Sequence changes in an antibody Fv designed against a DUF7660 protein

The target is a DUF7660 domain-containing protein from Ornithobacterium rhinotracheale. The site spans helical surfaces, adjoining loops and the C-terminus, and mixes hydrophobic patches with acidic side chains.

Target sequence: MKTDNIYEFAKKVTSKQDFIQFLTFLIDDYKNKNDWVNDTIDLFLDGMMGYIQDSLTDEISWKNLTEIFLAAKVYE

Starting Fv: VH: EVQLVESGGGLVKPGGSLRLSCAASGYSLDKRHTHWVRQAPGKGLEWIGYIFALLGSAHYNEKFKTRFTISVDKAKNSAYLQMNSLRAEDTAVYYCTRLLGYRSAFGYWGQGTLVTVSS VL: DIQMTQSPSSLSASVGDRVTITCRASEDISDWLAWYQQKPGKVPKLLIYDADSLQTGVPSRFSGTGSGTDYTLTISSLQPEDVATYFCQQGYSLPYTFGQGTKLEIK

A model of the two together, with the target as the first chain:
Amino acid sequence: MKTDNIYEFAKKVTSKQDFIQFLTFLIDDYKNKNDWVNDTIDLFLDGMMGYIQDSLTDEISWKNLTEIFLAAKVYE
Amino acid sequence: EVQLVESGGGLVKPGGSLRLSCAASGYSLDKRHTHWVRQAPGKGLEWIGYIFALLGSAHYNEKFKTRFTISVDKAKNSAYLQMNSLRAEDTAVYYCTRLLGYRSAFGYWGQGTLVTVSS
Amino acid sequence: DIQMTQSPSSLSASVGDRVTITCRASEDISDWLAWYQQKPGKVPKLLIYDADSLQTGVPSRFSGTGSGTDYTLTISSLQPEDVATYFCQQGYSLPYTFGQGTKLEIK
């Protein structure tokens, strides 16, 4: 499924190219509106801020940036 | 209404293992971190760690990292604390908790479950 | 890790007294400070977050002040139901850490 694919793909993200591909999937995921709670830019940014605040994230990597974006779609 | 209910506490001998459960209701664990905090009798509170169910990612206080494991069952909307190699100093009430918004403050507490580690 | 030191460890006061409890962090925590009340045999209850913001349903006699490393919880007029142990907690960085508590009793 598209949602299952994006979460499974996210587990494999390690490079810049992987992250670009992930963004392509995320754009499609948004267009289908599957399980989006934070579906406006302000809600998405607020979810991102909340997840970053609540998480043990010391450094930025392509993997943790992917996790931040996935969390931002639902994090309250 | 948000509710957290812990279970699985009891008496265990030193060196033993125990798994605690935290059933959440009124929200999905996919949308928030679930934390574990403990309180030894007559003592203060200790943060153990959290899990984010959506990603299956857990983070631990280094003090517990080698002996304690946090996991989730999304279908049951539940989190678990697996405790291994238990010691007398692990005797405590164990709480699952959730932060209040983005305030880094624990606004939601379960009732706690008592773990007693004794010969 | 950030150490949180509360004082006093315990105190007794009369109904109507103004009570203050202090909490010192080992480094600047930028107002990421919460206060909890735990009545005997009960679970902790959040009183104050962000150093000075009162949680919904908490009586207005409770207030928080402070900045940097030094924070204070004040009960403006002590009531009999305020018998409890009070804890501070820093939320600035992981691991989150708590003070060891202040036990408050009525004379």

All structures and outcomes here come from computational prediction, not from measurement. HC and LC mark the binder's heavy and light chains, and numbering is sequential along each chain. Each trial is made on the best design so far, called the current lead.

At the start, HC Lys31 and Arg32 form salt bridges with target Glu76 and Asp54, respectively. HC Phe52, Leu54 and Leu55 in CDR-H2 cover a patch that includes target Tyr7, Tyr51, Leu70 and Ala71. Both chains meet the target stretch from Gln53 to Leu56.

In trial 1, the HC L55M/Y102F variant shows far poorer predicted binding. In the current lead, HC Leu55 rests against target Glu67 and Leu70, and HC Tyr102 against target Asp46, Met49, Gly50 and Glu76. The variant cannot be placed reliably on the target, so contacts do not explain why these conservative swaps cost so much.

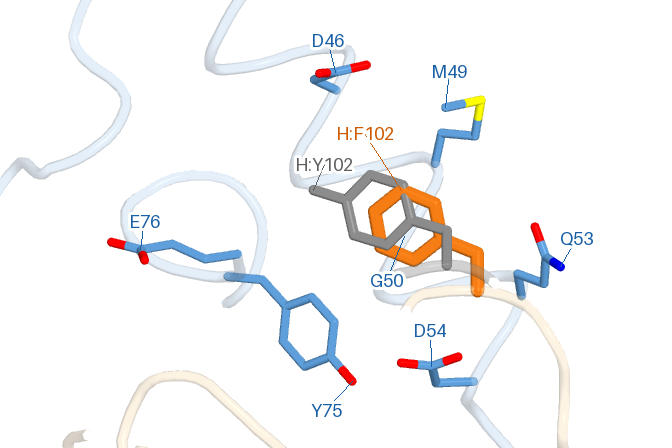
HC Y102F is shown near target Asp46, Met49, Gly50 and Glu76, with the old side chain gray, the new one orange and target residues blue. Here and below, any dashes link polar atoms that lie close in one sampled model; the text goes by what most predictions agree on, which may be fewer bonds.

Trial 2 sets HC H33R/Y50L against the current lead, and its computed binding is far inferior. HC His33 lies against target Tyr51, Asp54 and Tyr75, hydrogen bonding to Ser55 and the Asp54 backbone. HC Tyr50 touches target Ser55 and bonds to the Leu56 backbone. No dependable arrangement emerges once both are replaced.

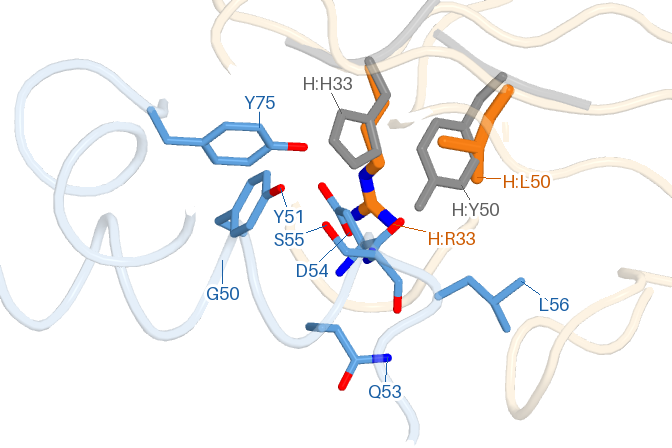
HC H33R and Y50L are overlaid on the earlier design's pose, beside target Tyr51, Asp54, Ser55 and Leu56.

Trial 3 concerns HC Y102R with LC L94Q: predicted binding holds. HC Arg102 gives up the tyrosine's contacts with target Met49 and Glu76 but forms a salt bridge to Asp46, and LC Gln94 touches target Leu56 as the leucine did. The new charge pair may offset lost packing. Neither swap is kept.

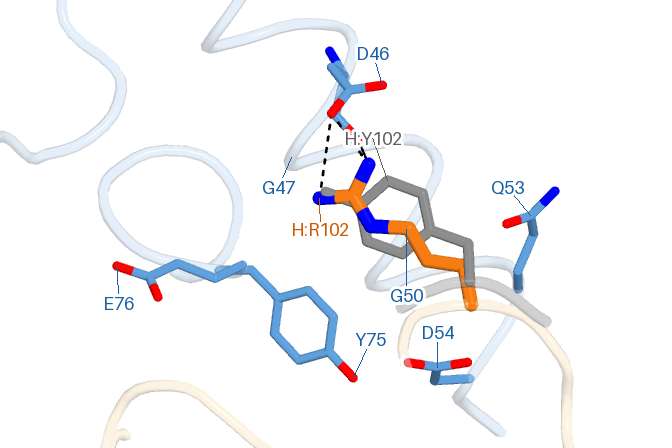
HC Y102R is shown with target Asp46, Gly50 and Glu76.

Carrying HC R32F and L54I in trial 4, the modelled complex appears far less stable than the current lead. Phenylalanine cannot reproduce the salt bridge from HC Arg32 to target Asp54, and isoleucine reshapes the side chain facing target Tyr7. Either could matter, but the variant's placement is too uncertain to tell.

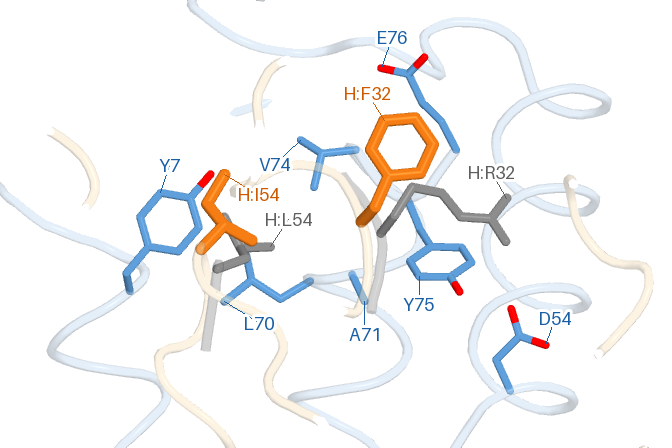
HC R32F and L54I are shown with target Tyr7, Asp54 and Glu76.

In trial 5, HC H33R alone is predicted to impair binding severely. As in trial 2, no reliable complex results, so this swap is damaging even with HC Tyr50 intact. A long, charged arginine probably fits poorly where histidine sits among target Tyr51, Asp54 and Tyr75, despite the nearby acid.

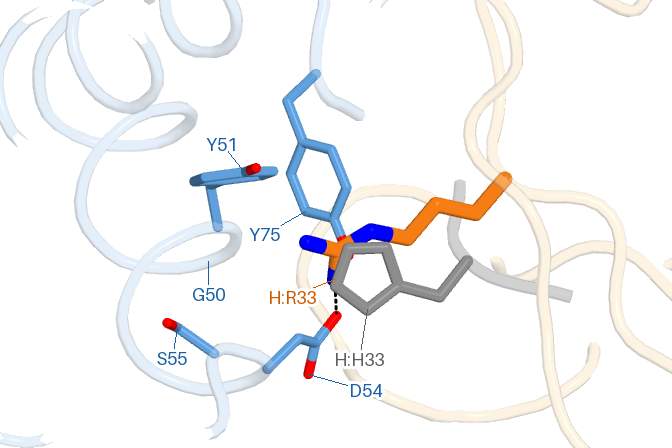
HC H33R is shown with target Tyr51, Asp54, Ser55 and Tyr75.

The HC F52V/H59F variant of trial 6 shows much poorer computed binding. HC Phe52 nestles against target Tyr51, Ala71 and Tyr75, while HC His59 meets target Leu56. Valine may be too small to fill the ring's place, although the paired swaps and an uncertain structure leave the cause open.

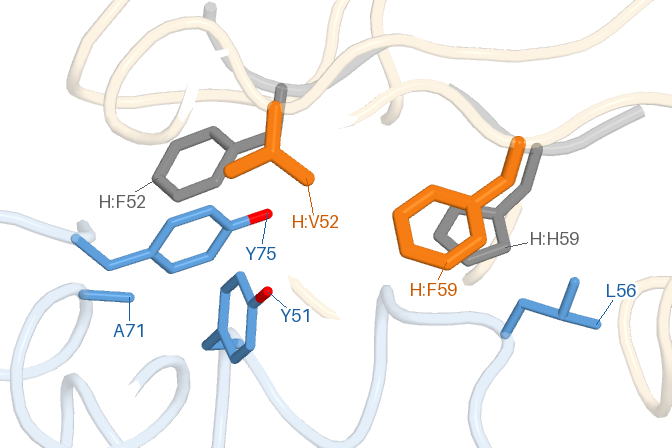
HC F52V and H59F are shown with target Tyr51, Leu56, Ala71 and Tyr75.

Trial 7 compares HC K31R/Y102G with the current lead, still the starting design, and its predicted binding is superior. HC Arg31 lies against target Val37 and Val74, whereas the lysine engaged Glu76. HC Gly102 loses the tyrosine's packing but bonds through its backbone to target Asp54, and HC Ser104 gains hydrogen bonds to target Asp54 and the Gln53 backbone. Removing the ring may let CDR-H3 settle closer, though neither swap is tested alone. Both are carried forward.

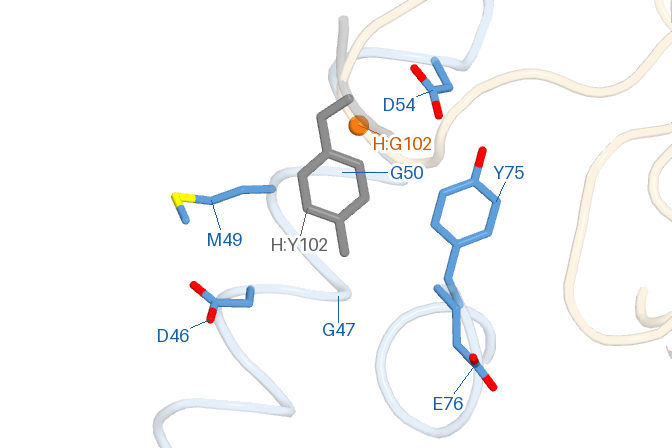
HC Y102G is shown with target Asp46, Gly50, Asp54 and Glu76.

Trial 8 concerns HC L54Q with L55A: computed binding worsens. The leucines cover target Tyr7, Glu67 and Leu70, and a polar glutamine and a short alanine plausibly cover this largely hydrophobic surface less well. The variant's own contacts cannot be assigned with confidence.

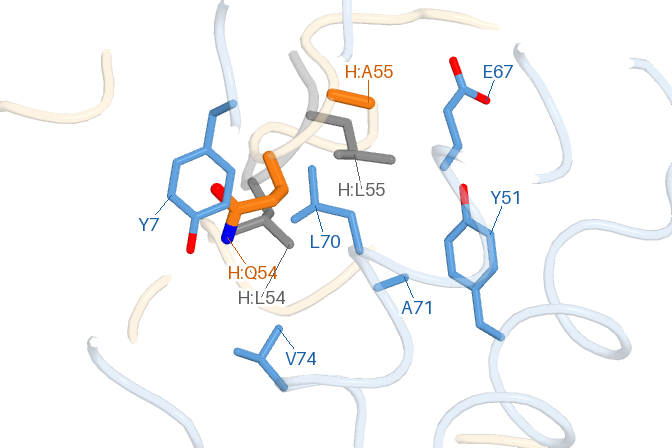
HC L54Q and L55A are shown with target Tyr7, Glu67 and Leu70.

With HC D30A and H59K in trial 9, the modelled complex appears about as stable as the current lead. HC Asp30 only grazes target Val74, and alanine makes no consistent contact. HC Lys59 leaves target Leu56 and brushes Thr57, while HC His33 and Tyr50 gain hydrogen bonds. Both swapped positions seem peripheral, and the current lead stays.

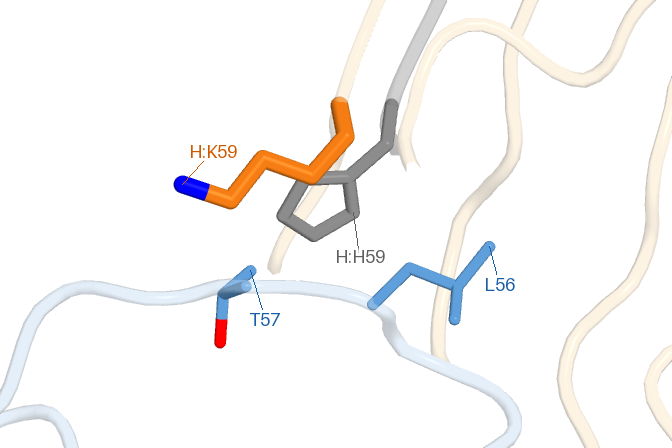
HC H59K is shown with target Leu56 and Thr57.

In trial 10, HC L55W is predicted to impair binding. Tryptophan keeps the leucine's contacts with target Glu67 and Leu70 and also reaches Tyr51 and Ala71. The added contacts do not explain the decline, though the bulky ring may fit awkwardly against the helix.

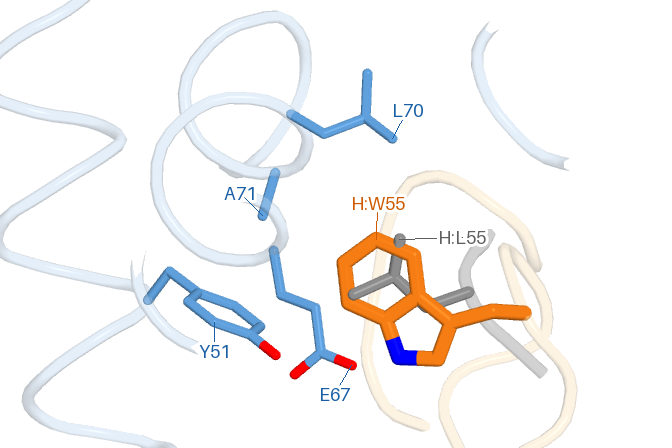
HC L55W is shown with target Tyr51, Glu67, Leu70 and Ala71.

The HC H59W variant of trial 11 shows essentially unchanged predicted binding. Tryptophan leans on target Leu56 just as histidine does, and the larger ring finds no further partner. The swap is not kept.

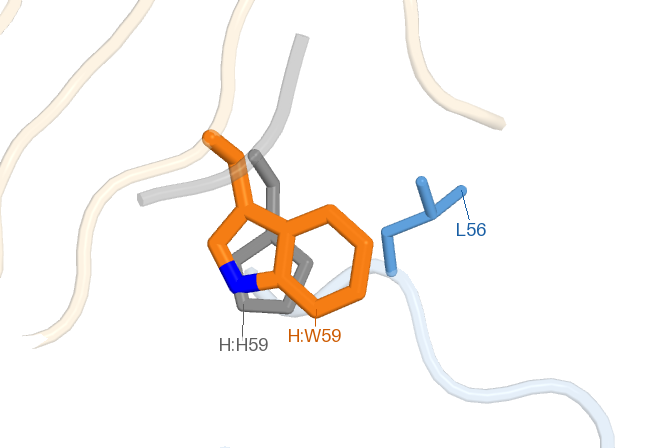
HC H59W is shown with target Leu56.

Trial 12 sets HC H33L against the current lead, and its computed binding is superior. Histidine here touches target Tyr51, Asp54, Ser55 and Tyr75, of which leucine keeps Asp54 and Tyr75. Nearby, HC Tyr50 gains a hydrogen bond to the target Ser55 backbone, and the HC Arg103 backbone bonds to target Asp54. A compact nonpolar side chain seems to suit this spot better than histidine or arginine. The variant becomes the current lead.

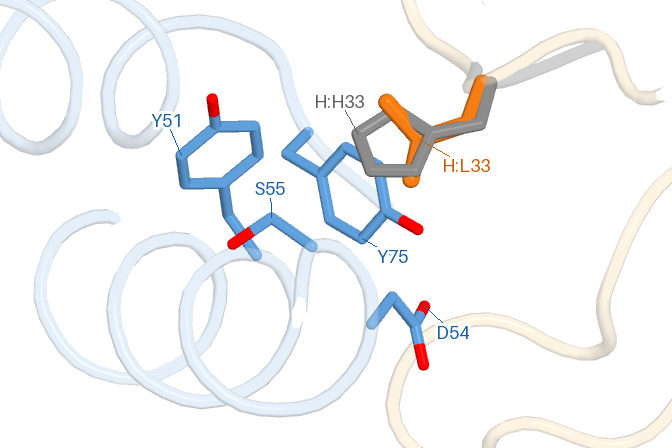
HC H33L is shown with target Tyr51, Asp54, Ser55 and Tyr75.

Trial 13 concerns LC L94Y in CDR-L3: predicted binding improves. Leucine reaches only target Leu56, whereas tyrosine lies along Asp54, Ser55 and Leu56 and hydrogen bonds to the Asp54 backbone. HC Tyr50 shifts from target Ser55 to Leu56. A ring tipped with a hydroxyl probably helps by offering both packing and a partner for the target's main chain. The swap is kept.

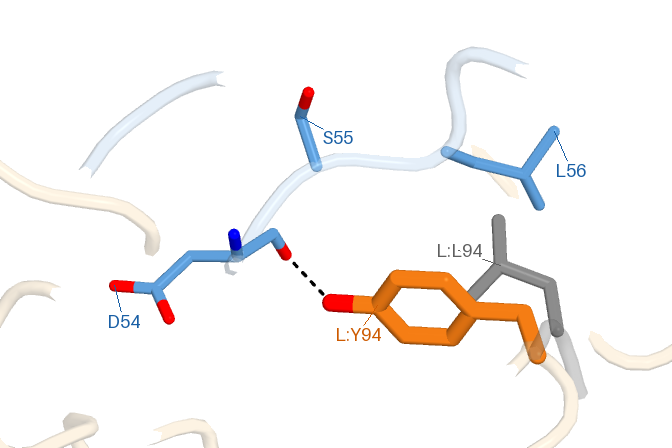
LC L94Y is shown with target Asp54, Ser55 and Leu56.

Carrying HC G102F and LC Y94Q in trial 14, the modelled complex appears far less stable than the current lead. HC Phe102 meets target Met49, Gly50 and Gln53, but the backbone bonds from HC positions 102 and 103 to target Asp54 disappear. LC Gln94 retains only the contact with target Leu56. Both chains thus lose bonds to target Asp54, which may account for the large drop.

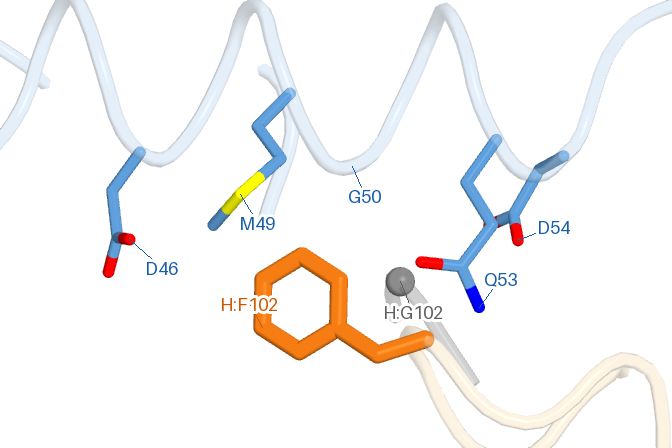
HC G102F is shown with target Met49, Gly50, Gln53 and Asp54.

In trial 15, HC L33N with L99F is predicted to impair binding severely. HC Asn33 trades packing against target Asp54 and Tyr75 for hydrogen bonds to Ser55 and the Asp54 backbone. HC Phe99 touches target Asp54 as leucine did, while LC Tyr94 loses its hold on that residue. Lost nonpolar contact, crowding by the new ring, or both could be responsible.

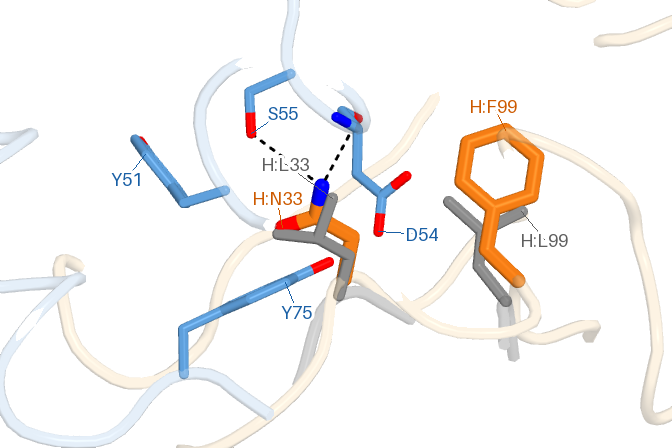
HC L33N and L99F are shown with target Asp54, Ser55 and Tyr75.

The HC L54M/G102Q variant of trial 16 shows poorer computed binding. HC Met54 extends beyond target Tyr7 to Leu70, Ala71 and Val74. HC Gln102 touches target Gly50 and Gln53 and bonds to the Glu76 backbone, but HC positions 102 and 103 again lose their bonds to target Asp54. The parallel with trial 14 suggests that glycine matters, without isolating it.

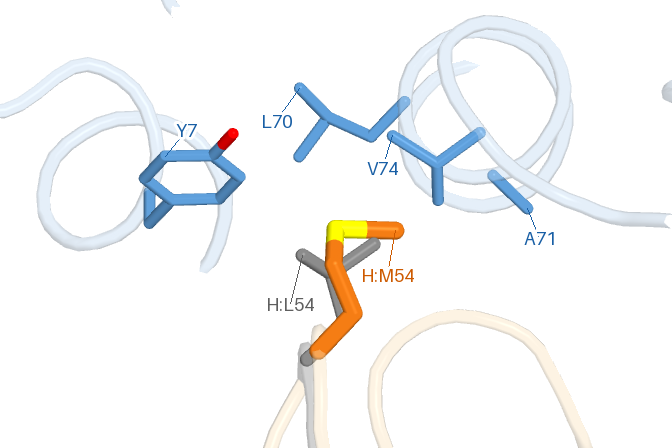
HC L54M is shown with target Tyr7, Leu70, Ala71 and Val74.

Trial 17 compares HC L54F/G101R with the current lead, and its predicted binding is superior. HC Phe54 adds target Leu70 and Val74 to the existing Tyr7 contact. Where HC Gly101 hardly reached the target, arginine forms a salt bridge with target Asp46 and bonds to the backbones of Asp46 and Glu76. Broader hydrophobic cover and the new charge pair may each help, outweighing losses that include a salt bridge from HC Arg32 to target Glu76. Both swaps are carried forward.

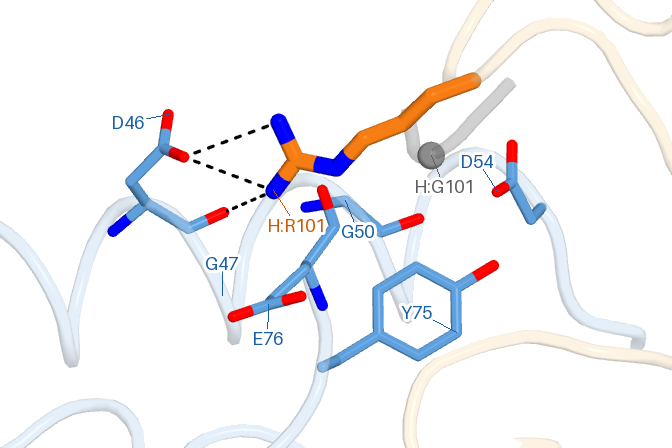
HC G101R is shown with target Asp46, Asp54, Tyr75 and Glu76.

Trial 18 concerns HC R103T with S104V: computed binding worsens sharply. HC position 103 only grazes target Asp54 before and after, and valine loses the faint contact of HC Ser104 with target Gln53. These small changes hardly explain the outcome. LC Tyr94, however, loses its bond to the target Asp54 backbone and its contact with Ser55, suggesting an indirect effect through the shape of CDR-H3.

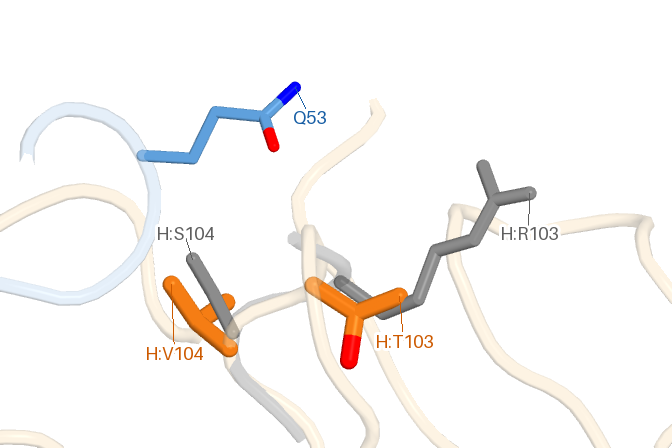
HC R103T and S104V are shown with target Gln53.

The best design overall is that of trial 17, which is predicted to bind far better than the start and has a confidently modelled interface. It carries HC K31R, H33L, L54F, G101R and Y102G, together with LC L94Y.

Final Fv: VH: EVQLVESGGGLVKPGGSLRLSCAASGYSLDRRLTHWVRQAPGKGLEWIGYIFAFLGSAHYNEKFKTRFTISVDKAKNSAYLQMNSLRAEDTAVYYCTRLLRGRSAFGYWGQGTLVTVSS VL: DIQMTQSPSSLSASVGDRVTITCRASEDISDWLAWYQQKPGKVPKLLIYDADSLQTGVPSRFSGTGSGTDYTLTISSLQPEDVATYFCQQGYSYPYTFGQGTKLEIK

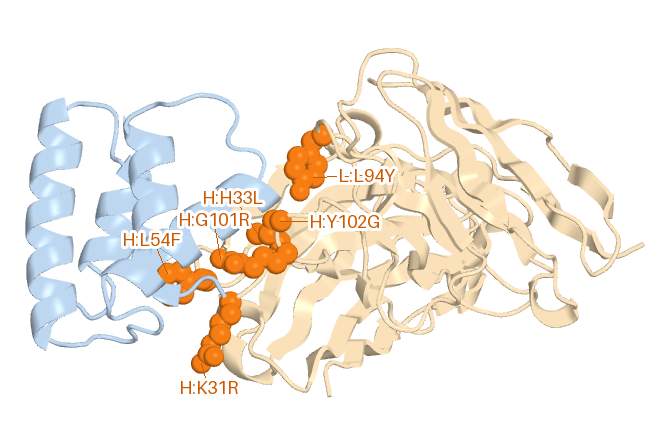
The final complex is shown with the target pale blue, the binder pale orange and the side chains that differ from the start as orange spheres.

The predictions favor a binder that closely surrounds target Asp54 and the adjoining Ser55 and Leu56. The clearest preferences, each shown by a single swap, are a compact nonpolar leucine at HC 33 and a tyrosine at LC 94 that both packs and hydrogen bonds. HC Tyr50, Leu99 and the backbone of Gly102 complete this region. On the evidence of paired swaps, the hydrophobic patch around target Tyr7, Tyr51 and Leu70 favors aromatic rings at HC 52 and 54 beside a leucine at HC 55, while target Asp46 and Glu76 are well served by arginines at HC 31, 32 and 101. HC 30 and 59 tolerate some change.

The predictions disfavor arginine at HC 33 and tryptophan at HC 55. Less directly, they argue against asparagine at HC 33, small or polar residues over the hydrophobic patch, replacing HC Gly102 with a large side chain, and disturbing HC Arg103 and Ser104. Extra contacts elsewhere appear to be a poor trade when they loosen the binder's hold around target Asp54.